The binder covers a largely hydrophobic surface on a bacterial CoA-binding domain-containing protein, where strands and loops lie between flanking helices. It is an 88-residue, three-helix minibinder that meets this surface mainly with its first and third helices. All structures and changes in binding described here are computed, not measured.

Target sequence: MGKKISNMNILFNLKSVAVIGASENEAKLGFHVMKSLTKGGFPGKIIPINPGSKEIMGLKTFPSIAELSYDIDLAIIVLPAKMVPAIFEECLTKGVKGIVLITAGFKEIDDPRGAELHQQLSKIVNKPHVPVMALIPLV

Starting binder: SSFIEQAIKRFNFLYDLWAIIRPQIEAAFPGNPRLNRAIRRLDEKFEELREALERARETGDREEVEEAKEELEEGFEEVREEIAKAFQ

This is the structural model for those sequences.
Amino acid sequence: MGKKISNMNILFNLKSVAVIGASENEAKLGFHVMKSLTKGGFPGKIIPINPGSKEIMGLKTFPSIAELSYDIDLAIIVLPAKMVPAIFEECLTKGVKGIVLITAGFKEIDDPRGAELHQQLSKIVNKPHVPVMALIPLV
Amino acid sequence: SSFIEQAIKRFNFLYDLWAIIRPQIEAAFPGNPRLNRAIRRLDEKFEELREALERARETGDREEVEEAKEELEEGFEEVREEIAKAFQ
Repeated sequence: MGKKISNMNILFNLKSVAVIGASENEAKLGFHVMKSLTKGGFPGKIIPINPGSKEIMGLKTFPSIAELSYDIDLAIIVLPAKMVPAIFEECLTKGVKGIVLITAGFKEIDDPRGAELHQQLSKIVNKPHVPVMALIPLV
Repeated sequence: SSFIEQAIKRFNFLYDLWAIIRPQIEAAFPGNPRLNRAIRRLDEKFEELREALERARETGDREEVEEAKEELEEGFEEVREEIAKAFQ
């Protein structure tokens, strides 16, 4: 019990998962995350988050995690790197128990604004007290 | 049966999610030996949990599953730590 980060146990007690960046476009990682949840028969609540859609894979879709009236155990962020810092803060404010971060477009970090983005992402990746799983696929 | 079946569904989701994430990590940090070792250990923990779940389906014994879940969580944490180091 006291040997591990207490939030690591949440992965097998998940009752709700929000997919921020959910998509029906098969070319996007958000599609594959949604497919895994829906086709795999995830036994909890699946909440797609996408401002551009009202429904994804038969599920009511919300424009933001902040609009949900109930708690979310896991937030999966599947968005371009430049959008991640703001969305991550929304998840913290919502009080999610864990965050999985899957980002694309890391190449945008090479421009002058990229140094600030890199610093923001570095702080997110190094937060020791928040997400159970913070994985950054930086391509 | 309901408890173990739900645990298997959660495992299947986590395994599929890892399959989506793993190649992205490898592409982002090519040739990182510590990260590669952490990834391989996590892969092993997934297999160990799958086997524990299969046995629990047959025996009803949940203790092995709980131990394997804890090991998997440690594997995720190890990968996260190596990513954080590599991102610096």

Each design adds mutations to the baseline, the best binder so far, and is compared with it. Mutations are always in the binder.

## Design 1: Two acids in helix 3

With Glu70Asp and Glu74Asp, predicted affinity stays about level with the baseline. Each mutation keeps the negative charge and shortens the side chain by one carbon. Neither position touches the target steadily before or after, which probably explains the indifference. The starting binder remains the baseline.

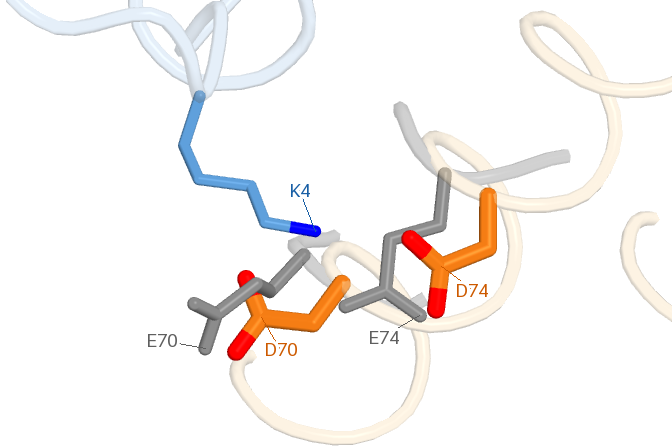
Glu70Asp and Glu74Asp near target Lys4, with old side chains gray, new ones orange and target residues blue. The close-ups each come from a single predicted structure, whose polar contacts are dashed; the text counts only contacts that most of the models share.

## Design 2: Positions 17, 21, 29 and 88

Leu17Tyr, Ile21Ala, Phe29Trp and Gln88Met are predicted to destabilize the complex severely. In the baseline, Leu17 and Ile21 of helix 1 rest against target strand residues Val100 and Ile102. Among the loop residues, Gln88 hydrogen-bonds to target Ser122, while Phe29 has no lasting contact.

The mutant cannot be placed reliably on the target, so there are no new contacts to read. Tyrosine may crowd the strand while alanine leaves a gap, but neither can be singled out. The mutations are dropped.

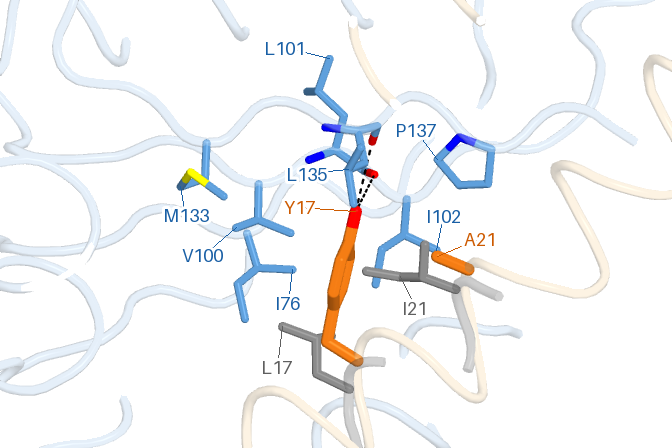
Leu17Tyr and Ile21Ala, with target residues including Val100 and Ile102.

## Design 3: Lysine at 10, leucine at 87

With Arg10Lys and Phe87Leu, the modelled complex seems more loosely bound. Arg10, in helix 1, lies against target Phe12 and Pro43 and hydrogen-bonds to the backbone of target Leu14. Lysine touches only Phe12 and bonds to that residue's backbone instead.

At the end of helix 3, Phe87 contacts target Phe106, His118, Leu121 and Ser122, and its backbone hydrogen-bonds to His118. Leucine reaches just Phe106 and Val125. Both replacements cover less of the target, so either could account for the loss. The baseline stands.

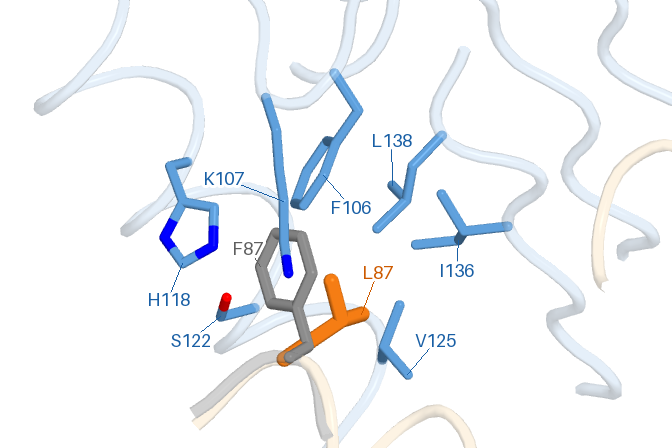
Phe87Leu, with target residues including Phe106, His118, Ser122 and Val125.

## Design 4: Tyrosine at 10, methionine at 87

Arg10Tyr and Phe87Met together appear beneficial to predicted binding. Tyr10 preserves arginine's contacts, including the hydrogen bond to the target Leu14 backbone, and adds packing with target Asn13, Leu14 and Phe42. A broad ring with a hydroxyl tip can supply both nonpolar surface and a polar bond.

Met87 keeps the backbone bond to target His118 and fits among target Phe106, Leu121, Ser122, Val125 and Ile136. Its unbranched chain may adapt to this patch better than leucine does. Elsewhere, binder Lys9, Phe13 and Ile83 pick up target Pro43, Leu74 and Ala134, respectively. The gain belongs to the pair, and both mutations enter the baseline.

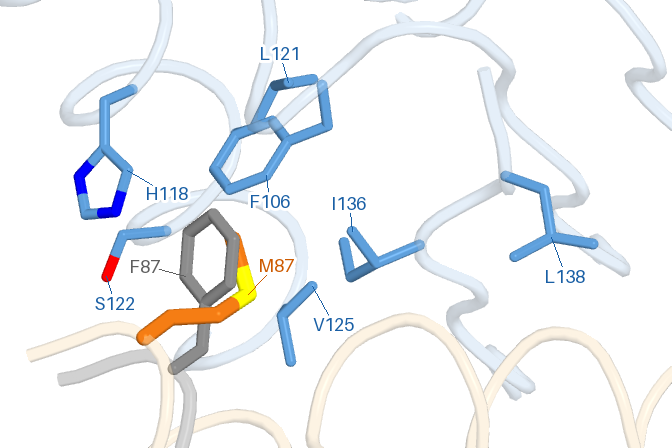
Phe87Met, with target residues including Phe106, His118, Leu121, Val125 and Ile136.

## Design 5: Positions 13, 28, 49 and 69

Phe13Trp, Ala28Asn, Leu49Gln and Lys69Arg sharply diminish predicted affinity. Phe13 of helix 1 occupies a hydrophobic site formed by target Leu14, Leu37, Phe42, Leu74 and Ile76. The larger tryptophan loses Phe42 and Ile76, suggesting a poorer fit.

In helix 2, polar Gln49 gives up leucine's contact with target Phe12. Asn28 loses a faint contact with target Ile136, and Arg69 keeps target Phe12 while exchanging Met8 for Leu11. The whole binder also shifts, making the cause hard to localize. None of these is kept.

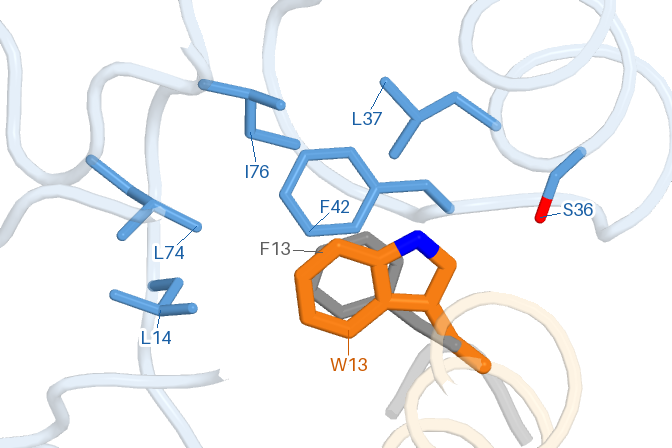
Phe13Trp, with target residues including Leu37, Phe42, Leu74 and Ile76.

## Design 6: Positions 7, 21, 24 and 72

Ala7Asp, Ile21Leu, Gln24Arg and Leu72Val are predicted to stabilize the complex. In helix 1, Leu21 retains target Ile102 and trades Leu135 for Ile136, while Arg24 retains target Leu29 and trades Leu135 for Leu138. Arginine is charged, but its long carbon stem can lie along hydrophobic side chains.

In helix 3, Val72 meets target Phe12 where leucine met Met8. Asp7, like alanine, only grazes target Phe12. Binder Glu73 and Phe76 gain contacts with the same target loop, although binder Leu17 loses target Val100. These exchanges reveal no single cause, and all four mutations carry forward.

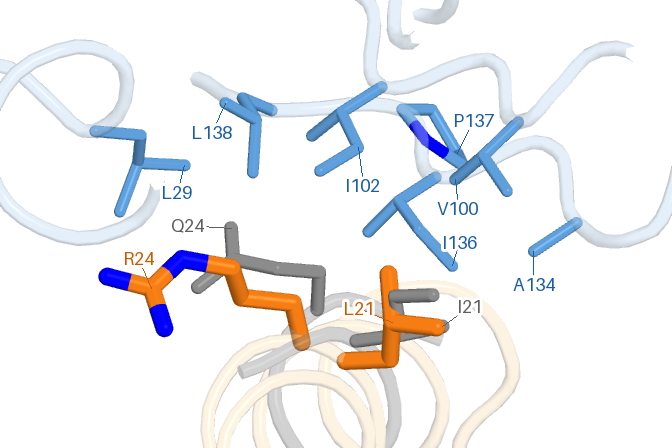
Ile21Leu and Gln24Arg, with target residues including Leu29, Ile102, Ile136 and Leu138.

## Design 7: Position 24 and helix 3

With Arg24Met, Glu74Tyr, Glu77Met and Glu81Arg, the predicted complex seems less tightly held. Met24 keeps arginine's partners, target Leu29 and Leu138, and adds Ile102. Met77 settles against target Met8, which glutamate only brushed, and Tyr74 now skims it. Position 81 stays clear of the target.

Binder Ile20 loses target His32, but contacts are mostly gained and do not explain the decline. Added hydrophobic contact is no guarantee of improvement. The baseline is unchanged.

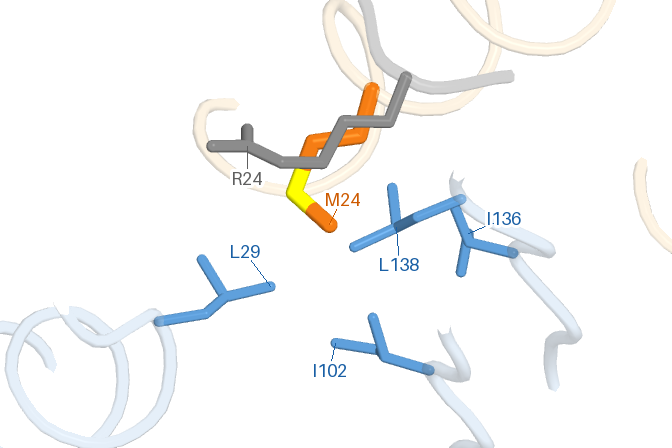
Arg24Met, with target Leu29, Ile102, Ile136 and Leu138.

## Design 8: Proline at 73

Glu73Pro appears inconsequential for predicted binding. Glu73, in helix 3, touches target Met8, Asn9 and Phe12, whereas proline touches Met8 and Leu11. Proline usually strains a helix because it cannot donate a backbone hydrogen bond, yet no net penalty shows here. The acid seems dispensable, though the baseline retains it.

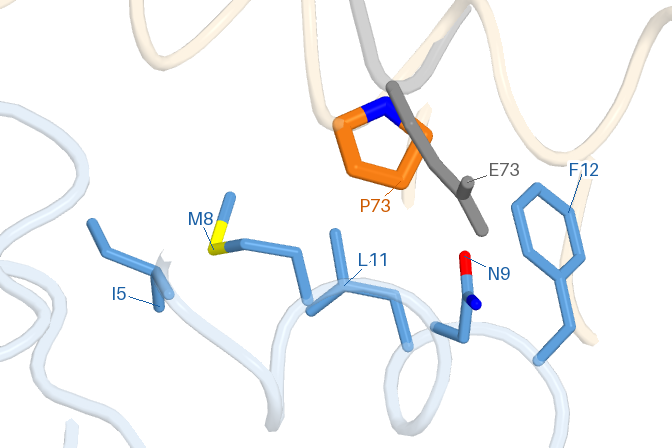
Glu73Pro, with target residues including Met8, Asn9, Leu11 and Phe12.

## Design 9: Positions 13, 29, 77 and 84

Predicted affinity falls far below the baseline with Phe13Asp, Phe29Tyr, Glu77Thr and Ala84Gly. Asp13 still touches target Leu37 and Phe42, adds Gly40 and hydrogen-bonds to the Phe42 backbone. However, it replaces a ring with a charge in nonpolar surroundings, and the bond may not repay the cost of shedding water.

Tyr29 loses phenylalanine's packing with target Pro137, and Thr77 no longer brushes target Met8. Gly84 gains a backbone bond to target Asn126 but may loosen helix 3. Asp13 is a plausible, unproven culprit, and the set is discarded.

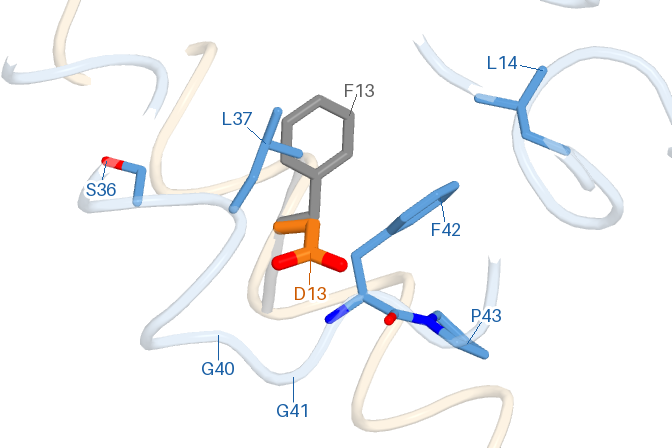
Phe13Asp, with target residues including Leu37, Gly40 and Phe42.

## Design 10: Glycine at 9

Lys9Gly is predicted to make the complex more stable. Lys9, in helix 1, leans on target Pro43, while glycine makes only glancing contact with the target loop from Gly40 to Pro43. New hydrogen bonds appear nearby, from binder Asn12 to the target Gly40 backbone and from binder Asp16 to target Ser36.

Removing the side chain probably lets the helix settle closer, outweighing the contacts that binder Ile20 and Met87 lose with target Val33 and Phe106. This gain can be assigned to a single mutation, and Gly9 joins the baseline.

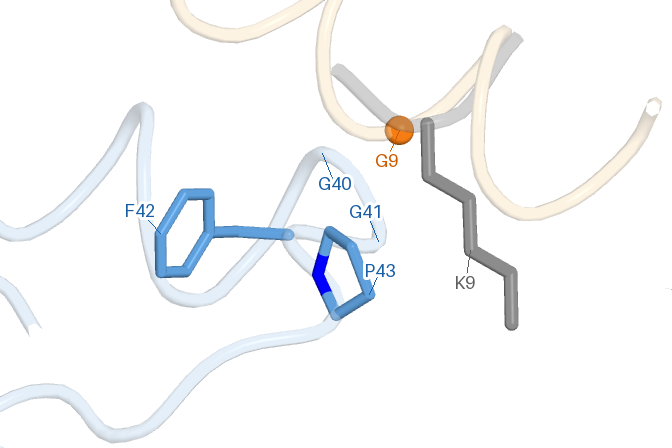
Lys9Gly, with target Gly40, Gly41, Phe42 and Pro43.

## Design 11: Aspartate at 77

With Glu77Asp, the modelled complex seems about as tightly bound as the baseline. Glutamate at this helix 3 position only skirts target Met8, whereas aspartate forms a salt bridge with target Lys4. Salt bridges at an interface's edge compete with water and often add little, and binder Arg80 also loses target Met133. Glu77 stays.

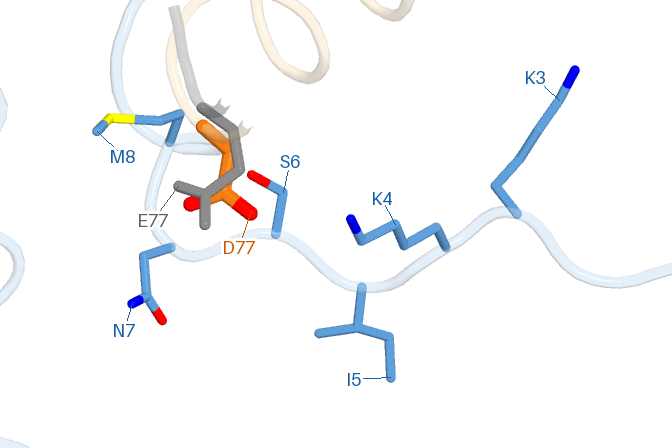
Glu77Asp, with target residues including Lys4 and Met8.

## Design 12: Positions 12, 14, 17 and 84

Asn12His, Leu14His, Leu17Asn and Ala84Leu appear strongly detrimental to predicted binding. His12 still touches target Gly40 but loses asparagine's hydrogen bond to it. His14 keeps leucine's partners, target Leu11 and Phe12, and adds a bond to the Leu11 backbone. Asn17 lets go of target Val100, which Leu17 contacts in the current baseline.

Leu84 makes firmer contact with target Val125 than alanine does, but the binder shifts position. Putting polar groups on the hydrophobic face of helix 1 probably contributes to the loss. Nothing carries forward.

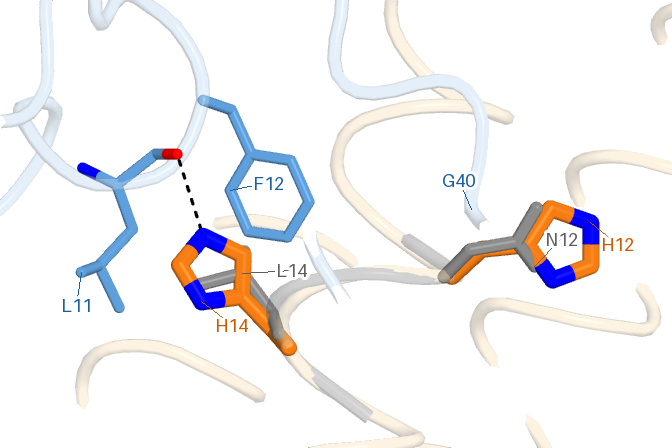
Leu14His and Asn12His, with target Leu11, Phe12 and Gly40.

## Design 13: Positions 10 and 20

Tyr10Leu and Ile20Trp leave predicted affinity greatly reduced. Leu10 keeps most of tyrosine's packing but loses target Asn13 and cannot hydrogen-bond to the target Leu14 backbone. Lys10 also lacked that bond, which suggests it matters, although neither substitution is tested alone.

Further along helix 1, Ile20 only lightly touches the target. Tryptophan presses against target Leu29 and His32, and may displace binder Arg24, which loses Leu29. The baseline holds.

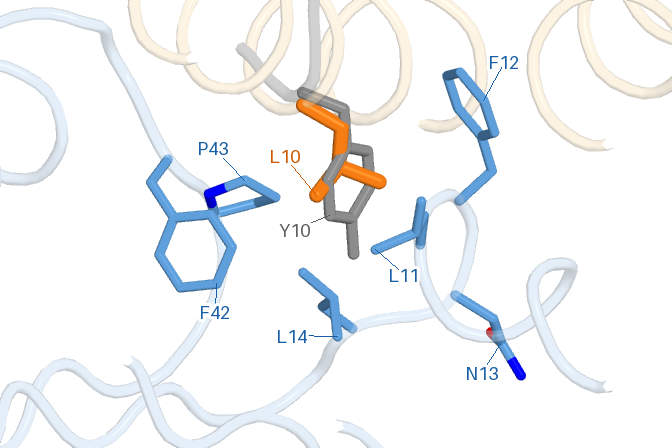
Tyr10Leu, with target residues including Phe12, Asn13, Leu14, Phe42 and Pro43.

## Design 14: Valine at 77

Glu77Val is predicted to leave the stability of the complex essentially unchanged. Valine loses glutamate's faint contact with target Met8. Binder Glu73 gains hydrogen bonds to the backbone of target Asn9 and Ile10, while binder Arg24 loses target Pro137. Since aspartate and valine both match glutamate, position 77 seems to contribute little. The baseline keeps Glu77.

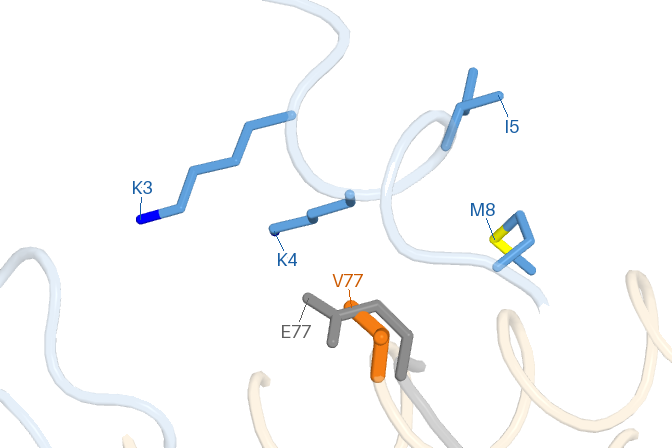
Glu77Val, with target residues including Lys4 and Met8.

## Design 15: Positions 17, 27, 28 and 81

With Leu17Val, Ala27Leu, Ala28Phe and Glu81Tyr, the computed complex seems more weakly bound. The shorter Val17 hardly reaches leucine's partner, target Val100. At the end of helix 1, Ala28 nestles against target Pro137 and Leu138, but phenylalanine turns to target Phe106 and Lys107, perhaps for lack of room.

Leu27 and Tyr81 lose marginal contacts with target Val139 and Lys4, respectively. The changes at 17 and 28 are the likelier causes, and the set is dropped.

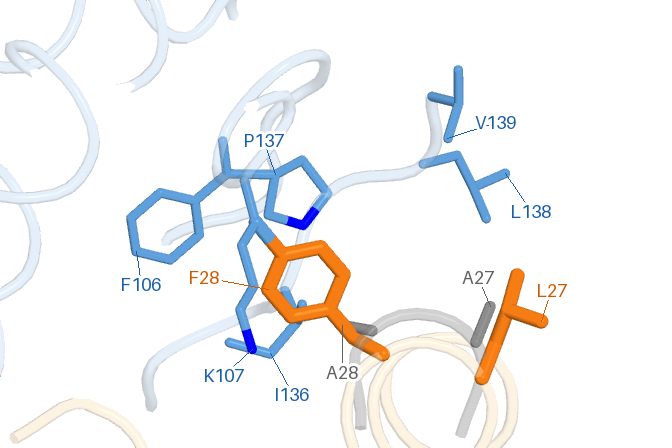
Ala28Phe and Ala27Leu, with target residues including Phe106, Lys107, Pro137 and Leu138.

## Design 16: Alanine at 6

Gln6Ala appears neutral for predicted binding. Both side chains rest against target Pro43 from early in helix 1, so glutamine's amide probably adds little. Binder Arg24 loses target Pro137 without evident cost. The baseline retains Gln6.

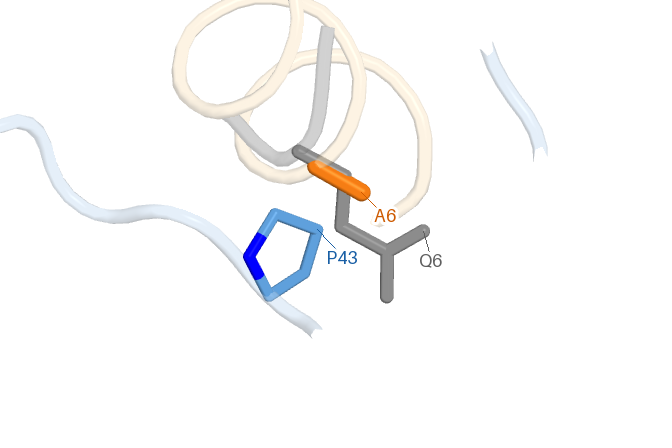
Gln6Ala, with target Pro43.

## What this target wants

The best binder overall is design 10, predicted to bind far better than the start, with a confidently modelled interface. It carries Ala7Asp, Lys9Gly, Arg10Tyr, Ile21Leu, Gln24Arg, Leu72Val and Phe87Met.

Final binder: SSFIEQDIGYFNFLYDLWAILRPRIEAAFPGNPRLNRAIRRLDEKFEELREALERARETGDREEVEEAKEEVEEGFEEVREEIAKAMQ

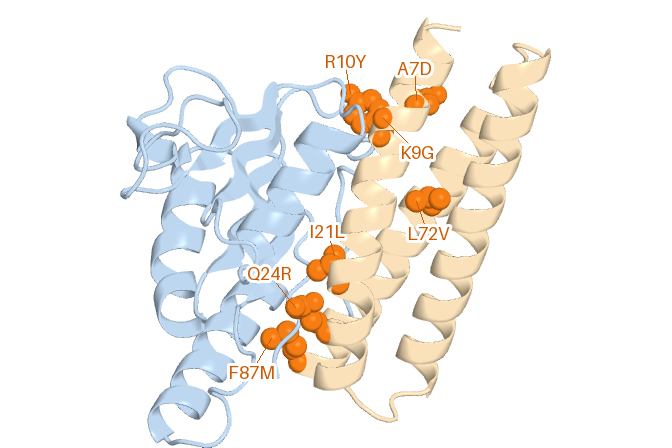
The final complex, with the target pale blue, the binder pale orange and side chains that differ from the start as orange spheres.

Along helix 1, the predictions favor a hydrophobic stripe: Tyr10 reaching the target Leu14 backbone, Phe13 against target Leu37 and Phe42, binder Leu14 against target Leu11 and Phe12, and Leu17 and Leu21 over target Val100 and Ile102. They favor glycine at 9, apparently allowing hydrogen bonds from binder Asn12 and Asp16, along with a long side chain at 24 and a small one at 28.

Binder Leu49, Lys69 and Val72 help surround target Phe12, while flexible, nonpolar Met87 suits the target helix bearing Leu121 and Val125. Binder positions 6, 70, 73, 74 and 77 tolerate change without predicted gain.

Although the evidence comes mostly from grouped mutations, the predictions argue against polar residues at binder positions 13, 14, 17 and 49, extra bulk at 13, 17, 20 and 28, and losing the hydrogen bond from position 10 to the target Leu14 backbone.